A nanobody against a bacterial Rrf2 family transcriptional regulator

The starting design is a nanobody that uses all three CDRs and part of its framework to grip a bacterial Rrf2 family transcriptional regulator, mainly near the target's C terminus. Both the structures and the outcomes are computational: a prediction, not an assay, decides how each mutant ranks.

Target sequence: MFSQTFEYALRAVVFLAERPNSRWTANQIAEAVQVPAGYLAKVMQILAKKEIVKSQRGLNGGFSLARNPDELTVYEVLTIVDPLPRIRQCPLNIESHKVNLCALHRKLDTSMEMVEQSLRDTKISELFAGEPIFPQA

Starting nanobody: EVQLVESGGGLVQAGGSLRLSCVASGIISSDSILAWYRQPPGNERDWVATIYRERTVYADSVKGRFTVSRDNAKNTLYLQMNSLEPEDTATYYCWDRGNNIWGQGTLVTVSS

Predicted complex (target, then binder):
């Protein structure tokens, strides 16, 4: 299943995407998206390191989205913070499985690929273009 | 500072149409996330529609009857309301989500 880290990262990205003219501290974002402040601070560091968000120090400092929400996908956020497990090699010690996955592990891997494709098809802007997810302050 | 002013509300018979306008004192761009809300008498504000770039999204209760649009040159957001029903009676507000700025509202009354 999707991790808590991924869900929290996605909440933060959507929050920032719908507020493009402002910068927000990790504590402000955490309060608005209902994430423990310490956890969100760690998430924001990951997102900043991977250039999904940008940070600025000082009086008017804080985080903002660094990517275009019509181009940034949910898949990109997932792969940066907590990629889904994929089966690249059969874990069984069987000689004929060295080249190709068996039917069991191929089915498991194909199922994960379908999930990934759905997320590749979802832009961040799709998540805020309807009814607001987060109430206004 | 941006201010939003709605207009175009009034009394209309069921089945009728109205077009609401929301004029901004500042610049509206395609990157603005703009919405219409409505507050029926005695109730909380309900979301009606959002426009962001080429995307428009509507509440189920108004889909097919209401159309949101904008004219960036005039700094104006519009709501075309067709096939009005008494349940559409409310004060209608425009909202600039990114700046968290609301208009003062315009009253729409739909008589049966």
């Amino acid at each position: 299943m999707f991790s808590q880290t991924f869900e929290y990262a996605l909440r933060a990205v959507v929050f920032l995407a719908e507020r493009p003219n402002s910068r927000w501290t990790a504590n402000q974002i955490a309060e608005a998206v209902q994430v423990p402040a310490g956890y969100l601070a760690k998430v924001m560091q990951i997102l900043a390191k991977k250039e999904i968000v940008k940070s600025q120090r000082g009086l008017n400092g804080g985080f903002s989205l660094a990517r275009n929400p019509d181009e940034l996908t949910v898949y990109e956020v997932l792969t940066i913070v907590d990629p889904l497990p994929r089966i690249r090699q059969c874990p069984l010690n069987i000689e004929s499985h060295k080249v190709n996955l068996c039917a069991l592990h191929r089915k498991l891997d194909t199922s994960m690929e379908m999930v990934e494709q759905s997320l590749r098809d979802t832009k961040i802007s799709e998540l805020f273009a309807g009814e607001p997810i987060f109430p206004q302050a | 500072e941006v201010q939003l002013v709605e207009s175009g509300g009034g009394l209309v018979q069921a089945g009728g149409s109205l077009r609401l306008s929301c004029v901004a004192s500042g610049i509206i761009s395609s990157d603005s996330i703009l919405a219409w809300y409505r507050q029926p008498p005695g109730n909380e504000r309900d979301w009606v529609a959002t426009i962001y770039r080429e995307r428009t999204v509507y509440a189920d209760s108004v889909k097919g009857r209401f159309t949101v649009s904008r004219d960036n040159a005039k700094n104006t957001l519009y709501l075309q309301m067709n096939s009005l029903e008494p349940e559409d009676t409310a004060t209608y507000y425009c909202w600039d989500r990114g700046n968290n700025i609301w208009g003062q509202g315009t009253l729409v009354t739909v008589s049966s």

Numbering is sequential along each chain and follows no antibody scheme. The site combines helical residues E18, S125 and F128 of the target with loops around R19, D70 and A129 to Q136. In the nanobody's CDR1, I33 rests against E18 and F128. In CDR2, Y52 lies against P69, S125 and F128, R53 and R55 form salt bridges with D70, and T50 and V57 cover A129 and G130. Framework residues W47 and Y37 meet the stretch from G130 to P132. In CDR3, W95 and N100 reach Q136, while R97 pairs with E18 and hydrogen bonds to the backbone of F128 and G130. Each mutant is made from the best design so far, the incumbent, and compared with it. Substitutions are always in the nanobody.

1. S29Y, I33V and R53H together raise predicted affinity. In CDR1, Y29 reaches target N21, where serine made no lasting contact, and the smaller V33 still meets E18 and F128. In CDR2, H53 hydrogen bonds to target D70, replacing the arginine's salt bridge and its bond to N68. The nanobody's R55 also loses its salt bridge to D70, while its D31 settles against target P20. The wider CDR1 footprint may outweigh the lost charge pairs, but no substitution can be credited alone. All three carry forward in the new incumbent.

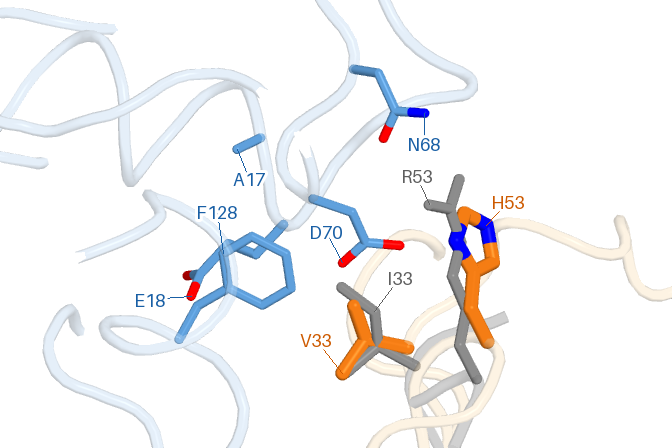
I33V and R53H near target E18, F128, N68 and D70, with old side chains gray, new ones orange and target residues blue. Here and below, any dashes link polar atoms that lie close in one sampled model; the description keeps to bonds found in a majority of the models.

2. With D31A and Y52H, the mutant ranks far lower. The prediction no longer places the nanobody reliably, so there are no new contacts to read. D31 lay against target P20, and Y52 spanned P69, S125 and F128. Histidine is smaller and more polar than tyrosine and may cover that patch poorly, though the shortening at 31 could also matter.

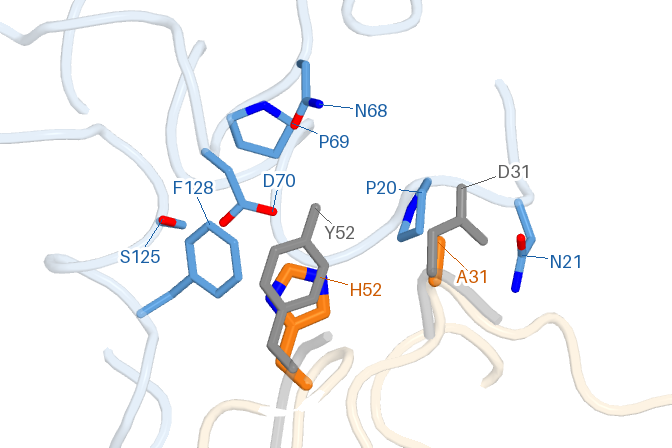
Y52H and D31A with target P20, P69, D70, S125 and F128.

3. The CDR3 substitutions R97V, G98E and N100Y bring a large drop in predicted affinity, and the binding mode becomes uncertain. Valine cannot reproduce the salt bridge from R97 to target E18 or its backbone hydrogen bonds. G98 only grazed E18, R19 and S22, and glutamate there puts a negative charge near E18 while reducing backbone freedom. Tyrosine adds bulk where N100 met Q136. Any of these could unsettle the loop.

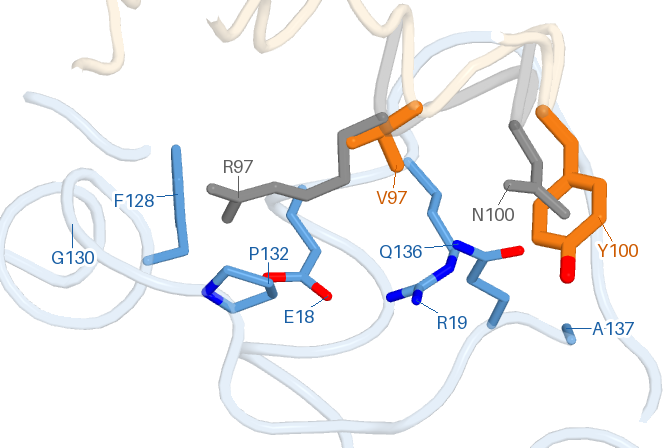
R97V and N100Y, overlaid on the incumbent's pose, with target E18, F128, P132 and Q136.

4. D31M, Y52R and R55L rank lower, with no dependable placement of the nanobody. Arginine replaces the ring that covered target P69 and F128 with a flexible, charged chain. Leucine cannot keep the hydrogen bond from R55 to target S125, and methionine changes the residue facing P20. One might expect R52 to benefit from nearby D70, but the result gives no sign of it.

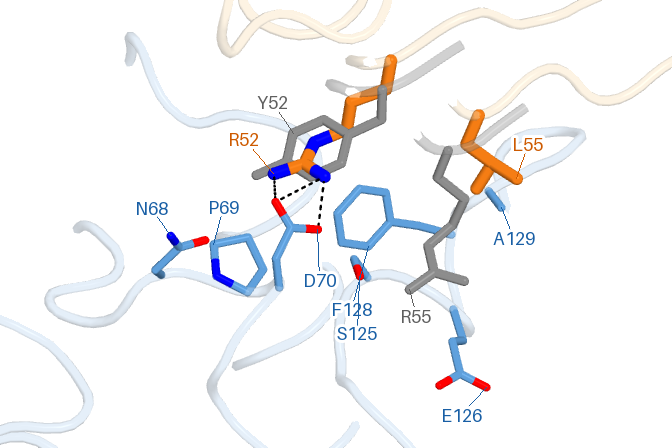
Y52R and R55L beside target P69, D70, S125, E126 and F128.

5. Predicted affinity is much lower for S32T, Y52F and N100S, and the complex is poorly defined. These look conservative: threonine adds a methyl where S32 brushed target N21, phenylalanine keeps the ring at 52, and serine shortens the residue facing Q136. The tyrosine hydroxyl may matter near target D70, or a branched residue at 32 may disturb CDR1. The earlier contacts do not settle which.

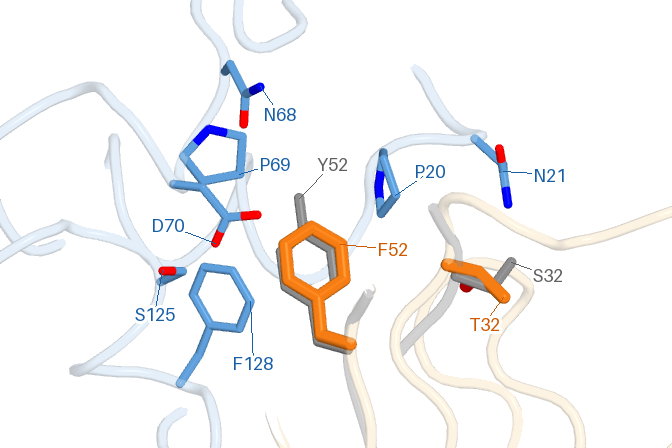
Y52F and S32T with target N21, P69, D70, S125 and F128.

6. D31T, S32G and V33I, all in CDR1, lower the ranking. T31 only skims target P20 and N21, G32 has no consistent contact, and Y29 comes away from N21. I33 meets the same E18 and F128 as valine did. CDR2 gains hydrogen bonds, from Y52 to target D70 and from R55 to the S125 backbone, but they evidently do not compensate. A looser hold on the P20 and N21 loop is the likely cost.

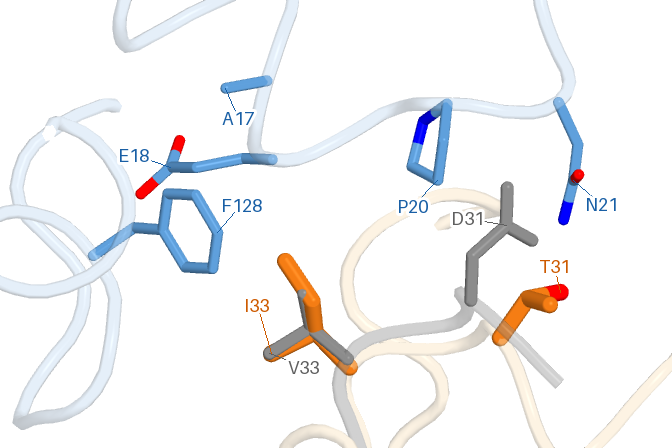
V33I and D31T near target E18, P20, N21 and F128.

7. The mutant carrying Y29S, T50I and G98A ranks far below the incumbent and has no trustworthy pose. Serine removes the ring that reached target N21, and alanine stiffens CDR3. T50, in CDR2, hydrogen bonded to the backbone of target A129 and G130. Isoleucine is branched like threonine but lacks the hydroxyl, so it would leave that exposed backbone facing a larger, nonpolar group. This is a plausible cause, though not an isolated one.

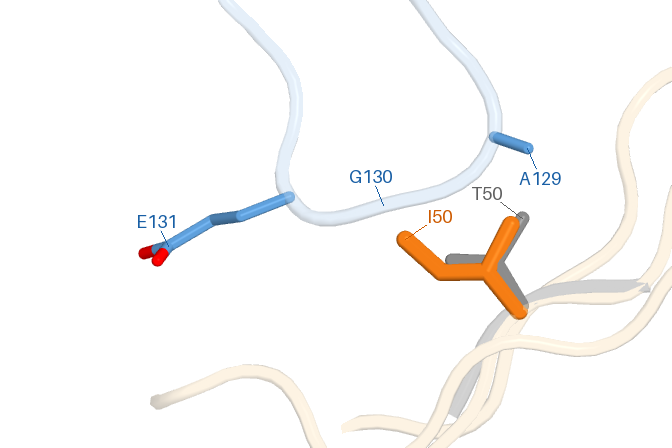
T50I, overlaid on the incumbent's pose, beside target A129, G130 and E131.

8. R97F with G98A gives much lower predicted affinity. Again the nanobody cannot be placed with confidence. Phenylalanine puts a rigid ring between target E18 and P132 with none of the arginine's polar bonds, and alanine adds a methyl close to E18 and R19. Every mutant so far that replaces G98 has fared badly, although always with other changes alongside.

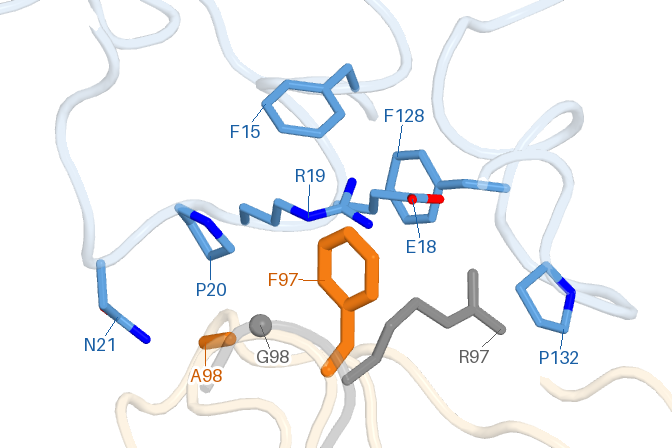
R97F and G98A, overlaid on the incumbent's pose, with target E18, R19, F128 and P132.

9. Y29F and N100D leave the ranking essentially unchanged. F29 no longer holds target N21, while D100 lies against Q136 just as asparagine did. Unless the two effects cancel, neither the contact from 29 nor the charge at 100 counts for much in this pose. The incumbent stays.

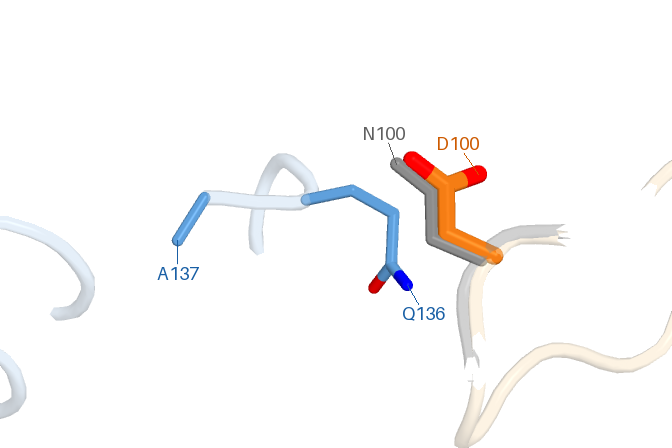
N100D next to target Q136 and A137.

10. S32A and R97G make predicted affinity much higher. A32 lightly touches target P20 instead of N21. G97 gives up the salt bridge and backbone bonds of the arginine and merely brushes E18 and R19, and the pose shifts. The nanobody's Y37 now meets target P135, W95 hydrogen bonds to the P135 backbone, and Y52 bonds to D70, while V57 leaves A129. N100 now faces target R19 and W24. My inference is that the arginine, for all its contacts, held the nanobody out of a better fit, and that glycine supplies room or flexibility that valine and phenylalanine could not. A32 may contribute too. Both substitutions pass into the new incumbent.

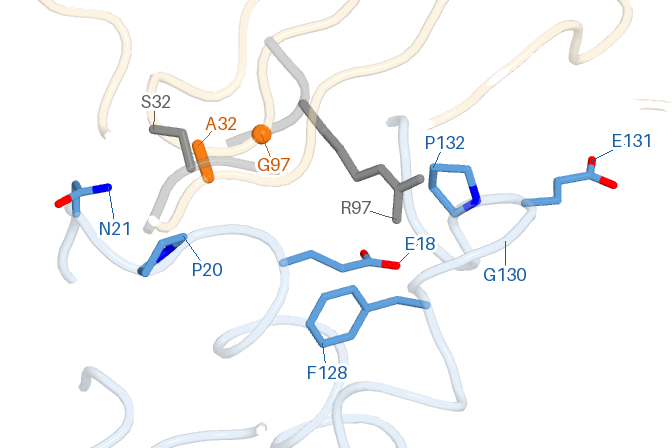
R97G and S32A with target E18, P20, N21, F128, G130 and P132.

11. Y52D, G97Y and G98S rank far lower, leaving the docking unresolved. Y52 had been hydrogen bonding to target D70 and lying across S125, F128 and A129. Aspartate removes that ring and sets a negative charge beside D70. The other two substitutions add side chains where a pair of glycines passed close to target E18, so both CDR2 and CDR3 may be compromised.

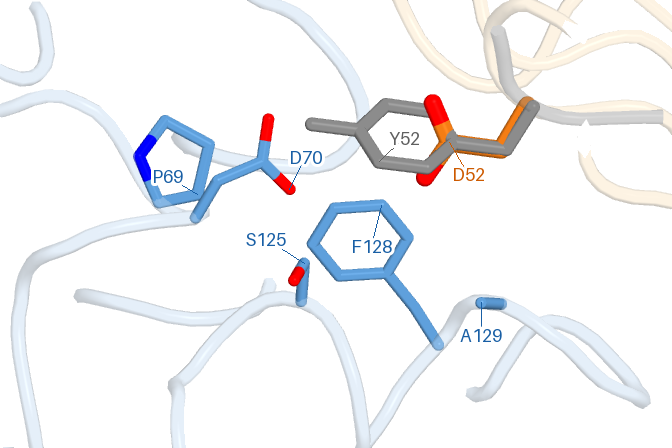
Y52D, overlaid on the incumbent's pose, with target P69, D70, S125, F128 and A129.

12. Predicted affinity falls sharply with Y29I, Y52W and R55S, and no reliable complex emerges. R55 had no persistent target contact left to lose, and Y29 met only N21. That makes W52 the main suspect: it remains aromatic, but is wider than tyrosine and has no hydroxyl to offer target D70.

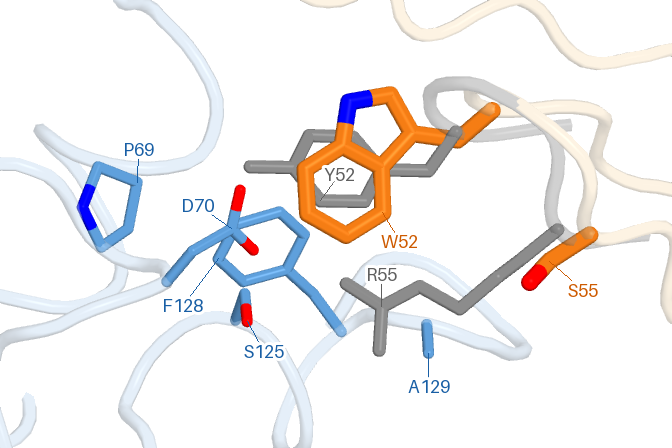
Y52W and R55S near target P69, D70, S125, F128 and A129.

13. Combining Y29F with G97Y gives a far lower rank and an indeterminate pose. Y29F was tolerated in mutant 9, albeit before the pose shifted, so G97Y is the likelier cause. A large ring beside target E18 and R19 would probably occupy the space that lets CDR3 sit close.

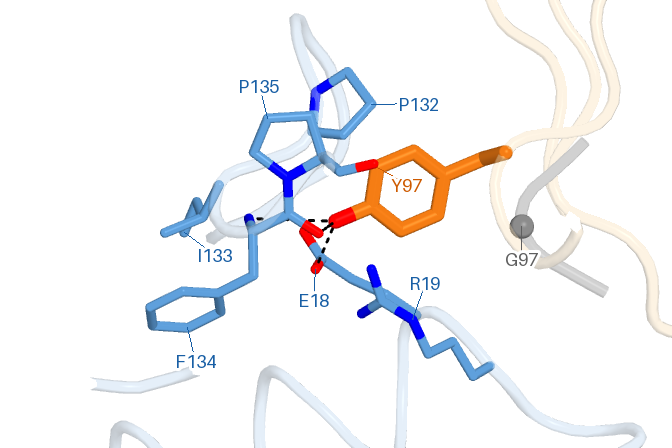
G97Y with target E18, R19, P132 and P135.

14. For V33T, W95R and N100K, predicted affinity is far lower. The nanobody has no well-supported position. Threonine puts a hydroxyl against target F128, and arginine removes the broad indole that covered P132 and P135. N100 had hydrogen bonded to target R19 and rested against W24, and lysine there would bring like charges together. Each is a credible liability.

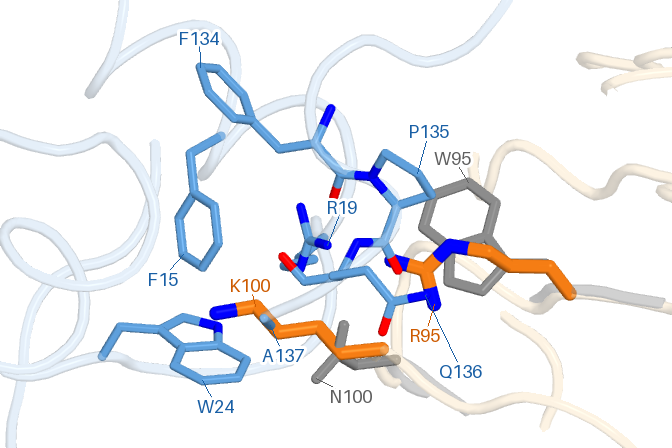
N100K and W95R, overlaid on the incumbent's pose, with target R19, W24 and P135.

15. D31N, W95K and N100V also rank much lower, without a convincing binding mode. Asparagine neutralizes the residue facing target P20, and valine cannot form a side-chain hydrogen bond to R19. Lysine, like arginine, is a poor substitute for a flat ring against two prolines. This and the previous mutant both change 95 and 100, so those effects cannot be separated.

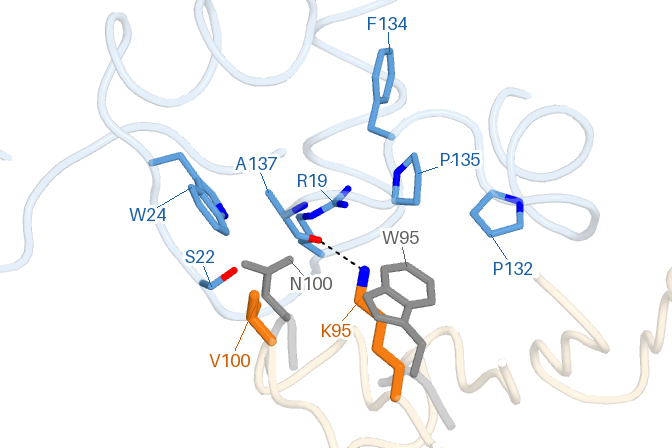
W95K and N100V with target R19, W24, P132 and P135.

16. H53R and G97R, which restore two starting residues, lower predicted affinity. R53 recovers its salt bridge to target D70 and its bond to N68, and R97 recovers E18 and the backbone of F128 and G130. The rest of the interface slides back too: Y37 trades target P135 for P132, V57 returns to A129, N100 returns to Q136, and Y52 loses D70. Since A32 is still present, this supports position 97 as the driver of the shift, with a possible part for 53. Additional salt bridges do not guarantee a better predicted fit.

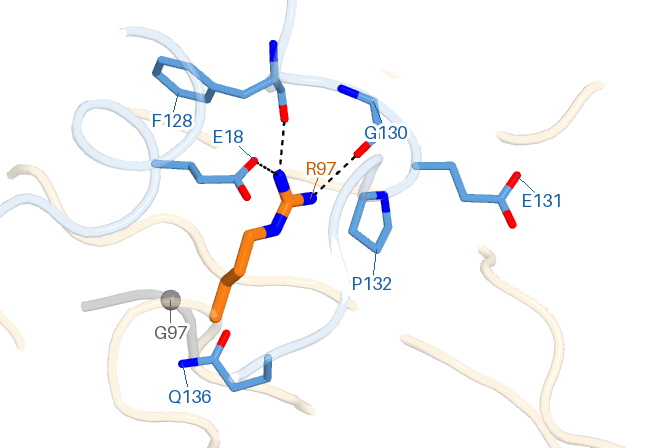
G97R with target E18, F128, G130 and P132.

17. Y29M, D31A and G97S put the mutant far below the incumbent, with its placement in doubt. The CDR1 substitutions alter both residues that held target P20 and N21. Serine is small, but even it may crowd E18 and R19 or restrict a backbone conformation open to glycine. D31A also appeared in mutant 2, so position 97 cannot take all the blame.

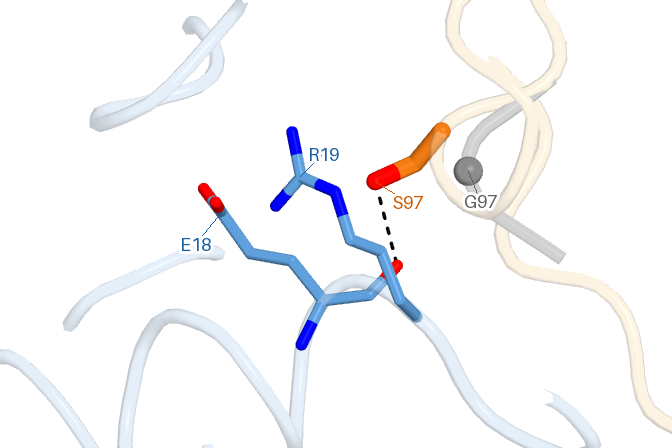
G97S beside target E18 and R19.

The best design overall is mutant 10, which carries S29Y, S32A, I33V, R53H and R97G. It ranks far higher than the start, and its interface is predicted with moderate confidence.

Final nanobody: EVQLVESGGGLVQAGGSLRLSCVASGIIYSDAVLAWYRQPPGNERDWVATIYHERTVYADSVKGRFTVSRDNAKNTLYLQMNSLEPEDTATYYCWDGGNNIWGQGTLVTVSS

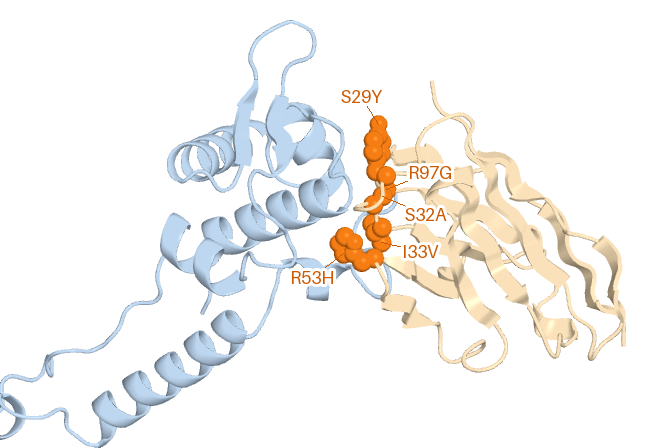
The final complex, with the target pale blue, the nanobody pale orange and side chains that differ from the start as orange spheres.

The predictions favor a nanobody that sits close along the target's C-terminal loop, with aromatic side chains against its backbone and prolines. W47 covers target G130 and E131, W95 covers P132 and P135, and Y37 and framework W102 close around P135. In CDR2, they favor a small hydroxyl-bearing residue at 50 for the G130 backbone, tyrosine at 52 to span S125, F128 and A129 while bonding to D70, and a hydrogen-bonding partner for D70 such as histidine at 53. CDR1 does best with a compact nonpolar residue at 33 against target F128, alanine at 32 and D31 beside P20, while the contact from 29 seems less important. In CDR3, the preference is for glycines at 97 and 98 and asparagine at 100, facing target R19 and W24.

The predictions argue against replacing Y52, even with another aromatic, against adding bulk at 97 or 98, and against positive charge at 95 or 100. Because every mutant combines substitutions, these preferences are inferred from patterns across them. The strongest suggestion is that leaving room beside target E18 is worth more to predicted affinity than forming a salt bridge with it.